Researcher: The target is a bacterial DUF7660 domain-containing protein, and the binder is a nanobody.

Target: MNDLDLYSSETSAVKSRHDFIEFLNNLLTDYQKTGKNWENQNLRDFLEALASYAADVDGYYQNLAKAGGEEIDADTASWRVFADMLRSATVYE

Starting design: DVQLQASGGGSVQAGGSLRLSCVASQNIDDGWNMGWYRQVPGSQRERVALIYRSFKLYAGSVEGRFTISRDNAKNSIYLQMNNLKPEDSAVYYCRAGYGKKYWGQGTQVTVSS

A model of the two together, with the target as the first chain:
């Protein structure tokens, strides 16, 4: 049986509070099932990674735009930007 | 323990392309934290690319040029390296994280100007 892995949903689809709540629930499920595979497995490491990535994420959006992708302003709060930061904090080093 | 076999390295002129492959000795799935690292002599090993679930991360120096992918049916990950530069020359290692961290033996990439 191949359950859809909702954590694998593109963060580019996270546009509303409802989408963000669903994203958070999927992130929690991923932690519960396979959190041992995260680089940042405890609260301290996760928060450190989150802060570090938040400081660096504008570089990612600039590179995405240069590669012909979506243009995203890291300084404009949005549900997609918050989801990107949280997802990256699971494995960002 | 998981064994990882990396291949696909070689010599190429600047601007060229290479594709690295890494095969795991057991079944992998999207929950495996898989990645490519590289090392030049005298330097620390650095992360080049990582895939976890559908999420991919790249070092800034390779973003837009390198693409990591996963084929779970073949127990493999790949690194497509385009527009190669001399500074990309290194030994490339594949790495798997599933509770423990497992490293493959390296494959040499040499990019000449």
């Amino acid at each position: 049986m191949n359950d859809l892995d909702l954590y694998s949903s593109e963060t580019s689809a996270v546009k509303s509070r409802h989408d963000f709540i669903e994203f958070l629930n999927n992130l929690l499920t991923d932690y519960q099932k396979t959190g041992k595979n995260w680089e940042n497995q405890n609260l301290r490491d996760f928060l450190e990674a989150l802060a570090s990535y938040a400081a660096d994420v504008d570089g990612y959006y600039q590179n995405l735009a240069k590669a012909g992708g979506e243009e995203i302003d890291a300084d404009t709060a949005s549900w997609r930007v918050f989801a990107d930061m949280l997802r990256s904090a699971t494995v960002y080093e | 323990d998981v064994q990882l076999q990396a291949s696909g390295g070689g010599s190429v002129q600047a601007g060229g392309s290479l594709r690295l492959s890494c095969v795991a000795s057991q079944n992998i799935d999207d929950g495996w934290n898989m990645g490519w690292y590289r090392q030049v002599p005298g330097s620390q090993r650095e992360r080049v690319a990582l895939i976890y679930r559908s999420f991919k991360l790249y070092a800034g120096s390779v973003e837009g040029r390198f693409t990591i992918s996963r084929d779970n049916a073949k127990n493999s990950i790949y690194l497509q390296m385009n527009n190669l530069k001399p500074e990309d020359s290194a030994v490339y290692y594949c790495r798997a994280g599933y509770g423990k961290k497992y490293w493959g033996q390296g494959t040499q990439v040499t990019v000449s100007s």

How does the design sit?

Modeller: Every structure and outcome here is computed, not measured in an assay. Numbering is sequential along each chain. In the binder's CDR2, Tyr52 and Arg53 engage the target's Asp30 and Thr34, while Leu50, Phe55 and Leu57 gather around its Val91. CDR1 and CDR3 meet the target's Lys36, Asn37 and Glu39, and framework Arg47 pairs with its Glu93.

Researcher: The opening round makes F55W, L57R and G99R. Phe55 lies against the target's Arg87, Ser88 and Val91, Leu57 against Val91 and Tyr92, and Gly99's backbone hydrogen-bonds to Asn37. Do these mutations make the association less stable?

Modeller: Yes, it is predicted to weaken, and no reliable pose emerges. Added bulk and charge may disrupt the hydrophobic patch, but the mutations can't be separated.

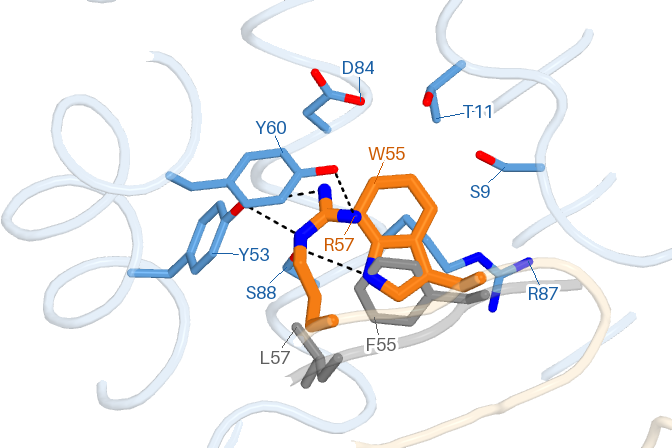
F55W and L57R near the target's Tyr60, Arg87 and Ser88, with old side chains gray, new ones orange and target residues blue. Throughout, dashed lines are the polar contacts of just the one model drawn; the description keeps to bonds found in a majority of the models.

Researcher: Next come R53N, Y98S and G99Q. Arg53 bonds to the target's Asp30 and Thr34, Tyr98 rests on Lys36 and Asn37, and Gly99 holds Asn37. Good idea or bad?

Modeller: Bad: predicted binding drops and the placement is uncertain. Losing Arg53's salt bridge is one plausible cause.

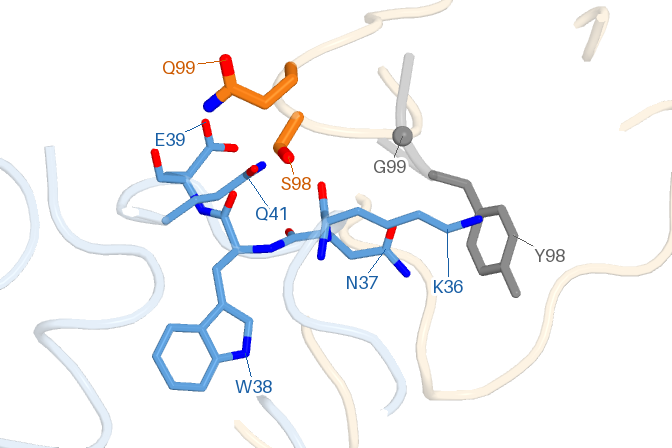
Y98S and G99Q overlaid on the earlier pose, near the target's Lys36 and Asn37.

Researcher: Gly97 just grazes the target's Asn37. If I introduce G97E, does binding go down?

Modeller: Yes, the prediction falls, with no dependable pose. A carboxylate may be unwelcome near the target's Glu39.

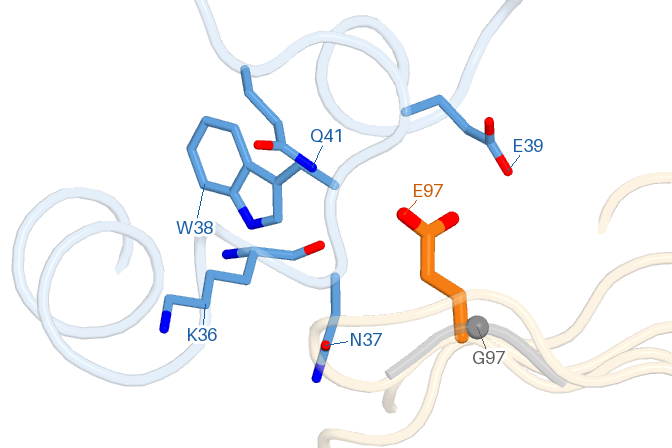
G97E beside the target's Asn37 and Glu39.

Researcher: Take L50M, R53K and Y98L. Leu50 touches the target's Val91, Arg53 holds Asp30 and Thr34, and Tyr98 covers Lys36 and Asn37. Is the complex less stable?

Modeller: Yes, in the model, and its geometry is unresolved. Lysine keeps the charge but may not reproduce arginine's hydrogen bonds, though either other mutation could be responsible.

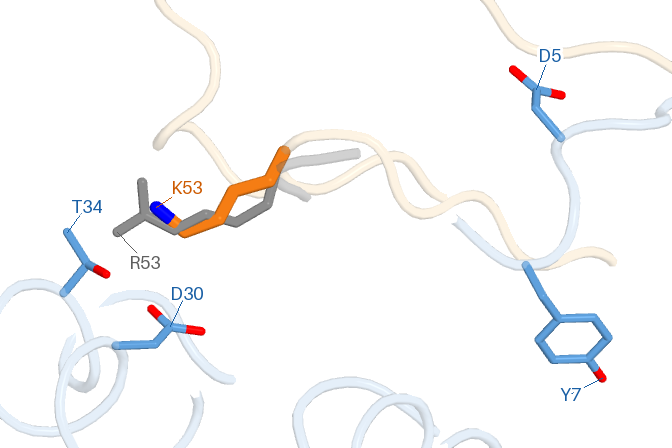
R53K near the target's Asp30 and Thr34.

Researcher: What about F55L, R95S and Y98F? Phe55 contacts the target's Arg87, Ser88 and Val91, Arg95 pairs with Glu39, and Tyr98 meets Lys36 and Asn37. Good or bad for binding?

Modeller: Good: predicted affinity rises, and this becomes the incumbent, the design to build on. Leu55 keeps the target's Arg87, Ser95 makes no lasting contact, and Phe98 only brushes Asn37. These sparser contacts don't explain the gain.

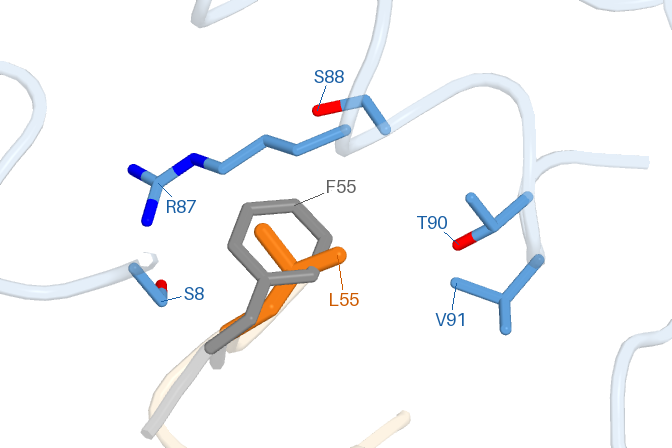
F55L beside the target's Arg87, Ser88 and Val91.

Researcher: Tyr52 hydrogen-bonds to the target's Asp30, Thr34 and Trp38 and leans on Val91. Arg53 now reaches Leu4 and Asp5 besides Asp30 and Thr34, and Gly99 holds Asn37. With Y52N, R53L and G99Q, does binding fall?

Modeller: Yes, sharply in the prediction, leaving no credible pose. Removing both the ring and the neighbouring charge probably dismantles a central anchor.

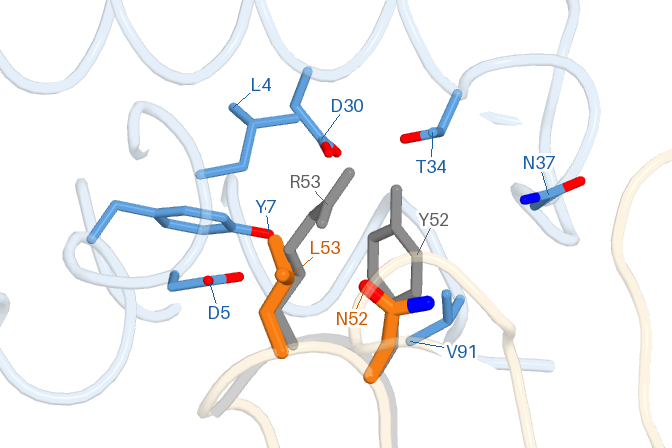
Y52N and R53L overlaid on the earlier pose, near the target's Asp30 and Thr34.

Researcher: Now G31D, L55G and F98W. Gly31's backbone bonds to the target's Asn37, Leu55 rests on Arg87, and Phe98 skims Asn37. Do they destabilize the association?

Modeller: Yes, the computed loss is large, and the binder has no settled position. Glycine gives up packing while the other substitutions might crowd Asn37.

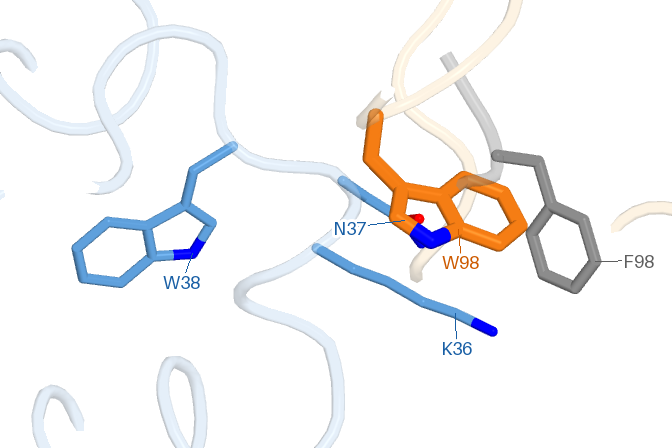
F98W overlaid on the earlier pose, near the target's Lys36 and Asn37.

Researcher: Consider L55H alone, replacing the leucine against the target's Arg87. Good idea or bad?

Modeller: Bad: predicted binding drops steeply. Yet His55 touches the target's Ser8, Arg87 and Ser88, hydrogen-bonding to Ser88, and binder Lys56 gains Asp5. Binder Arg53 also ends up near the target's Arg87, so repulsion may outweigh the extra contacts.

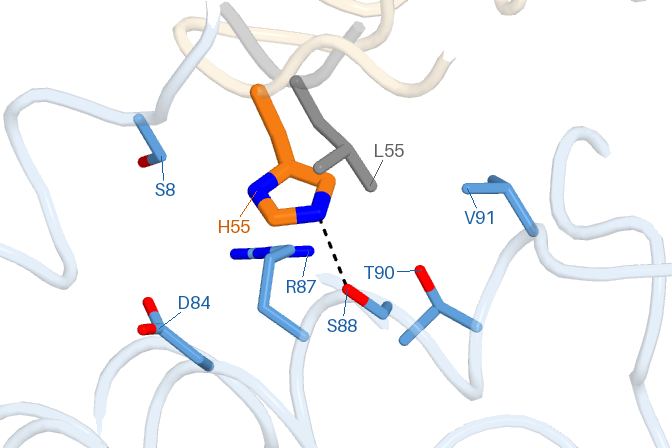
L55H among the target's Ser8, Arg87 and Ser88.

Researcher: Gly31 and Gly99 bond through their backbones to the target's Asn37, and Ser54 bonds to Ser8's backbone. If I introduce G31S, S54N and G99A, does binding go down?

Modeller: No, it is expected to hold steady, and the incumbent stays. Ser31 adds contact with the target's Thr34, while Asn54 only skirts Asp5 and Tyr7 through Glu10. Both backbone bonds to Asn37 survive, suggesting that small side chains fit there.

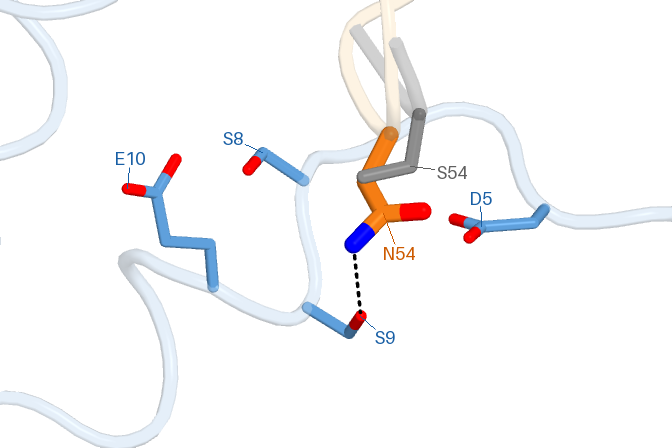
S54N near the target's Asp5, Ser8 and Glu10.

Researcher: Phe98 hardly reaches the target's Asn37. Does F98D make the association less stable?

Modeller: Yes, modelled stability falls, although Asp98 forms a salt bridge with the target's Lys36. That pairing may not repay the cost of stripping water from a short, charged side chain.

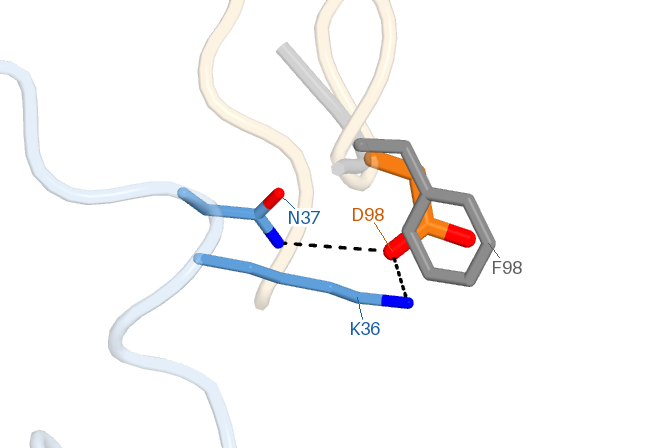
F98D beside the target's Lys36 and Asn37.

Researcher: This round has N33M, L50F and G97R. Asn33 hydrogen-bonds to the target's Glu39 and Asn37's backbone, Leu50 touches Val91, and Gly97 grazes Asn37. Good or bad?

Modeller: Bad: predicted affinity plunges, without a trustworthy pose. Lost hydrogen bonds or crowding could each account for it.

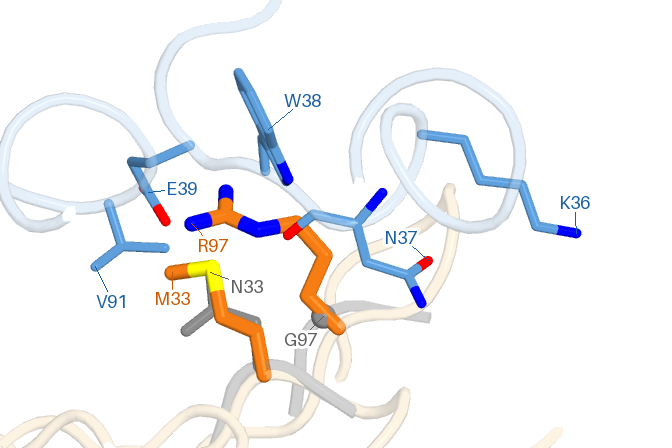
N33M and G97R overlaid on the earlier pose, near the target's Asn37 and Glu39.

Researcher: And with only N33M, replacing that partner of the target's Asn37 and Glu39, does binding go down?

Modeller: Yes, the predicted drop is again large and the pose uncertain. This mutation suffices by itself, probably because methionine cannot replace the amide's hydrogen bonds.

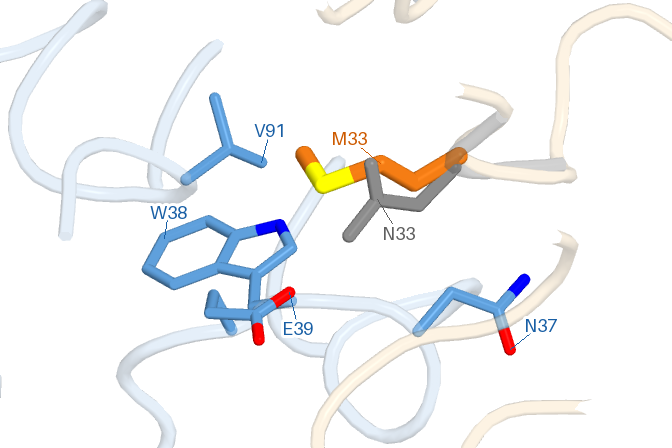
N33M overlaid on the earlier pose, near the target's Asn37 and Glu39.

Researcher: Back to Phe98 and its faint contact with the target's Asn37. Is the complex less stable with F98E?

Modeller: No, computed stability is about the same, so the incumbent remains. Glu98 pairs with the target's Lys36 and hydrogen-bonds to Asn37. Its longer reach may offset the cost of the charge better than aspartate's does.

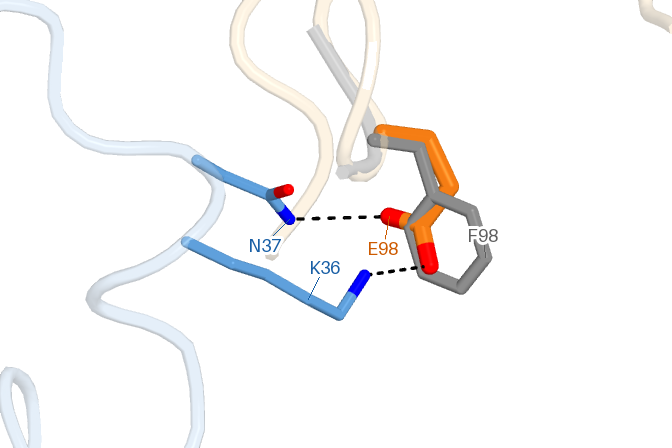
F98E beside the target's Lys36 and Asn37.

Researcher: Next are Y52N, R53Y and F98T. Tyr52 and Arg53 share the target's Asp30 and Thr34, and Phe98 brushes Asn37. Good idea or bad?

Modeller: Bad: expected binding falls a long way, with no convincing arrangement. The new tyrosine apparently cannot compensate for the ring and charge removed.

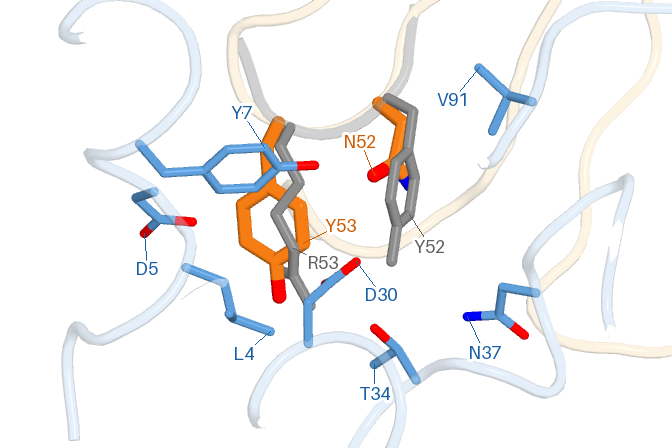
Y52N and R53Y overlaid on the earlier pose, near the target's Asp30 and Thr34.

Researcher: Tyr52 spans the target's Asp30, Thr34, Trp38 and Val91. If I introduce just Y52R, does binding drop?

Modeller: Yes, heavily in the model, and no pose is secure. Even with an aspartate nearby, a flexible cation seems a poor substitute for a ring that packs and positions a hydroxyl.

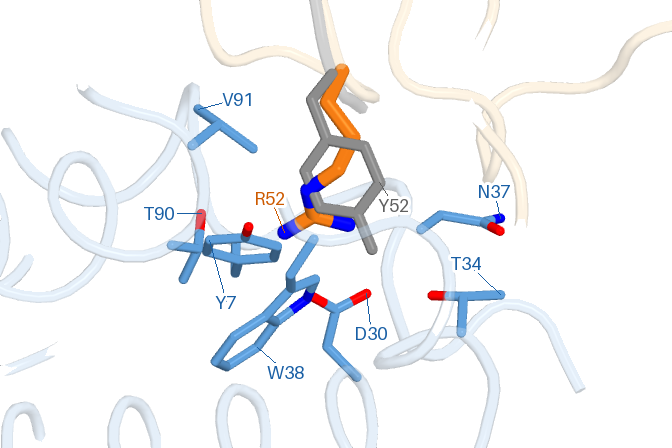
Y52R overlaid on the earlier pose, near the target's Asp30, Trp38 and Val91.

Researcher: Gly97 still scarcely meets the target's Asn37. Does G97K destabilize the association?

Modeller: No, it is predicted to become more stable, giving a new incumbent. Lys97 lies against the target's Asn37 and Trp38. Its long chain probably fills spare space, and its charge may suit the vicinity of Glu39, unlike the earlier glutamate.

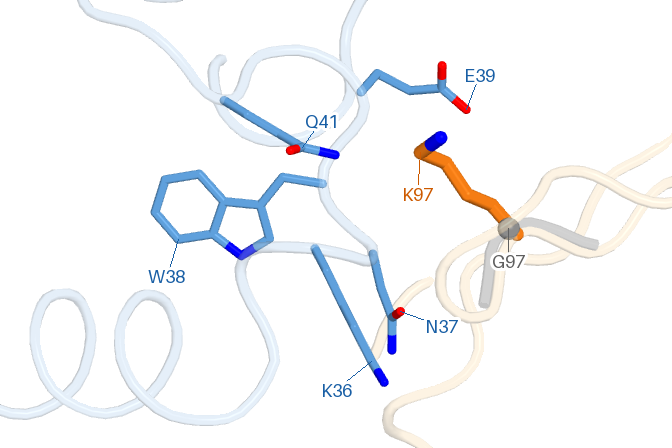
G97K near the target's Asn37, Trp38 and Glu39.

Researcher: Now S54D, L55R and K97Q. Ser54 bonds to the target's Ser8 and Arg87, Leu55 rests on Arg87, and Lys97 on Asn37 and Trp38. Good or bad?

Modeller: Bad: predicted binding is far weaker. Asp54 bonds to the target's backbone from Ser8 to Glu10. Arg55 pairs with Asp84 and bonds to Thr11, Tyr60 and Ser88, while Gln97 bonds to Lys36's backbone but loses Trp38. Repulsion may dominate, since binder Asp54 approaches the target's Glu10 and binder Arg53 its Arg87.

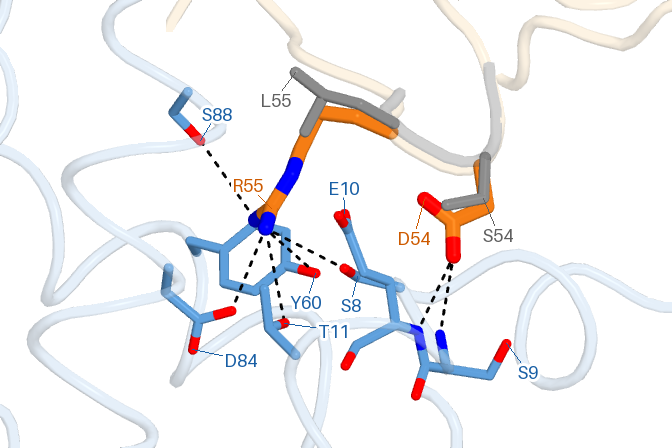
L55R and S54D near the target's Glu10, Asp84 and Ser88.

Researcher: Lys56 and Ser95 have no consistent target contact, and Phe98 grazes the target's Asn37. With K56I, S95R and F98E, does binding go down?

Modeller: No, predicted binding rises, and these mutations are kept. Ile56 skims the target's Leu6, Arg95 regains Glu39, and Glu98 engages Lys36 and Asn37. Binder Leu55 adds Val91, while binder Tyr37, Leu57 and Lys97 lose the target's Glu93, Tyr53 and Trp38, respectively. F98E alone was neutral earlier, so the restored salt bridge may help, but nothing isolates it.

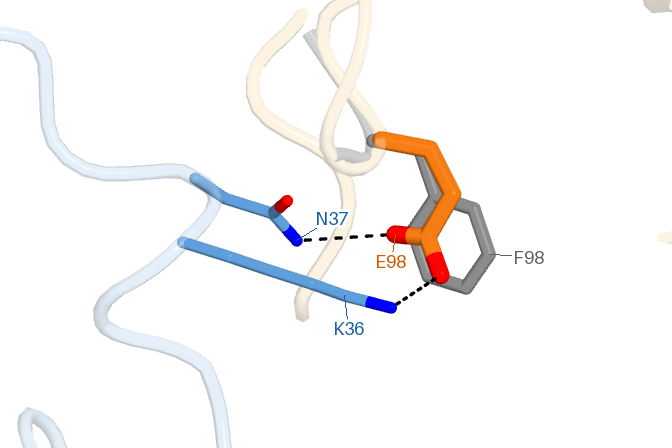
F98E next to the target's Lys36 and Asn37.

Researcher: Which design is best overall?

Modeller: That last one, carrying F55L, K56I, G97K and Y98E relative to the start. Its predicted binding is far better, with a confidently modelled interface.

Final design: DVQLQASGGGSVQAGGSLRLSCVASQNIDDGWNMGWYRQVPGSQRERVALIYRSLILYAGSVEGRFTISRDNAKNSIYLQMNNLKPEDSAVYYCRAKEGKKYWGQGTQVTVSS

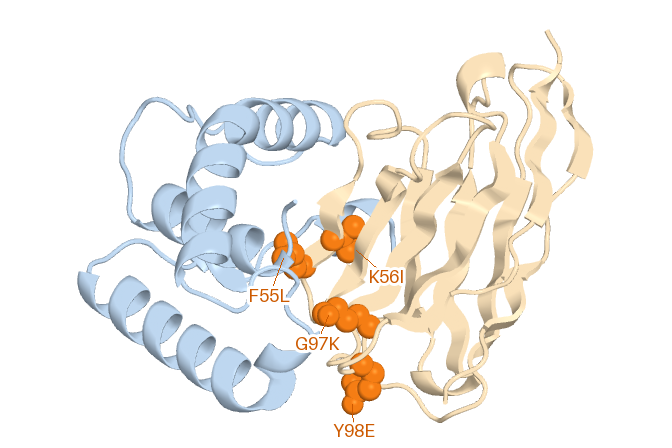
The final complex, target pale blue and binder pale orange, with side chains differing from the start as orange spheres.

Researcher: So what does this target want from a binder?

Modeller: The predictions favor Tyr52, whose ring and hydroxyl join the target's Asp30, Thr34, Trp38 and Val91, and Asn33, whose amide links its Asn37 and Glu39. Replacing either alone is very costly in the model. They also favor leucines at binder positions 50, 55 and 57 around the target's Val91, and small residues at 31 and 99 presenting backbone to Asn37.

Charges in the best design are complementary: binder Arg53 meets the target's Asp30, Arg47 meets Glu39 and Glu93, Arg95 meets Glu39, and Glu98 meets Lys36, although none is shown to help alone. Lysine at 97 does improve predicted binding by itself.

The predictions argue against glutamate at 97, aspartate at 98, histidine at 55, and changes that bring like charges together, even when they add hydrogen bonds.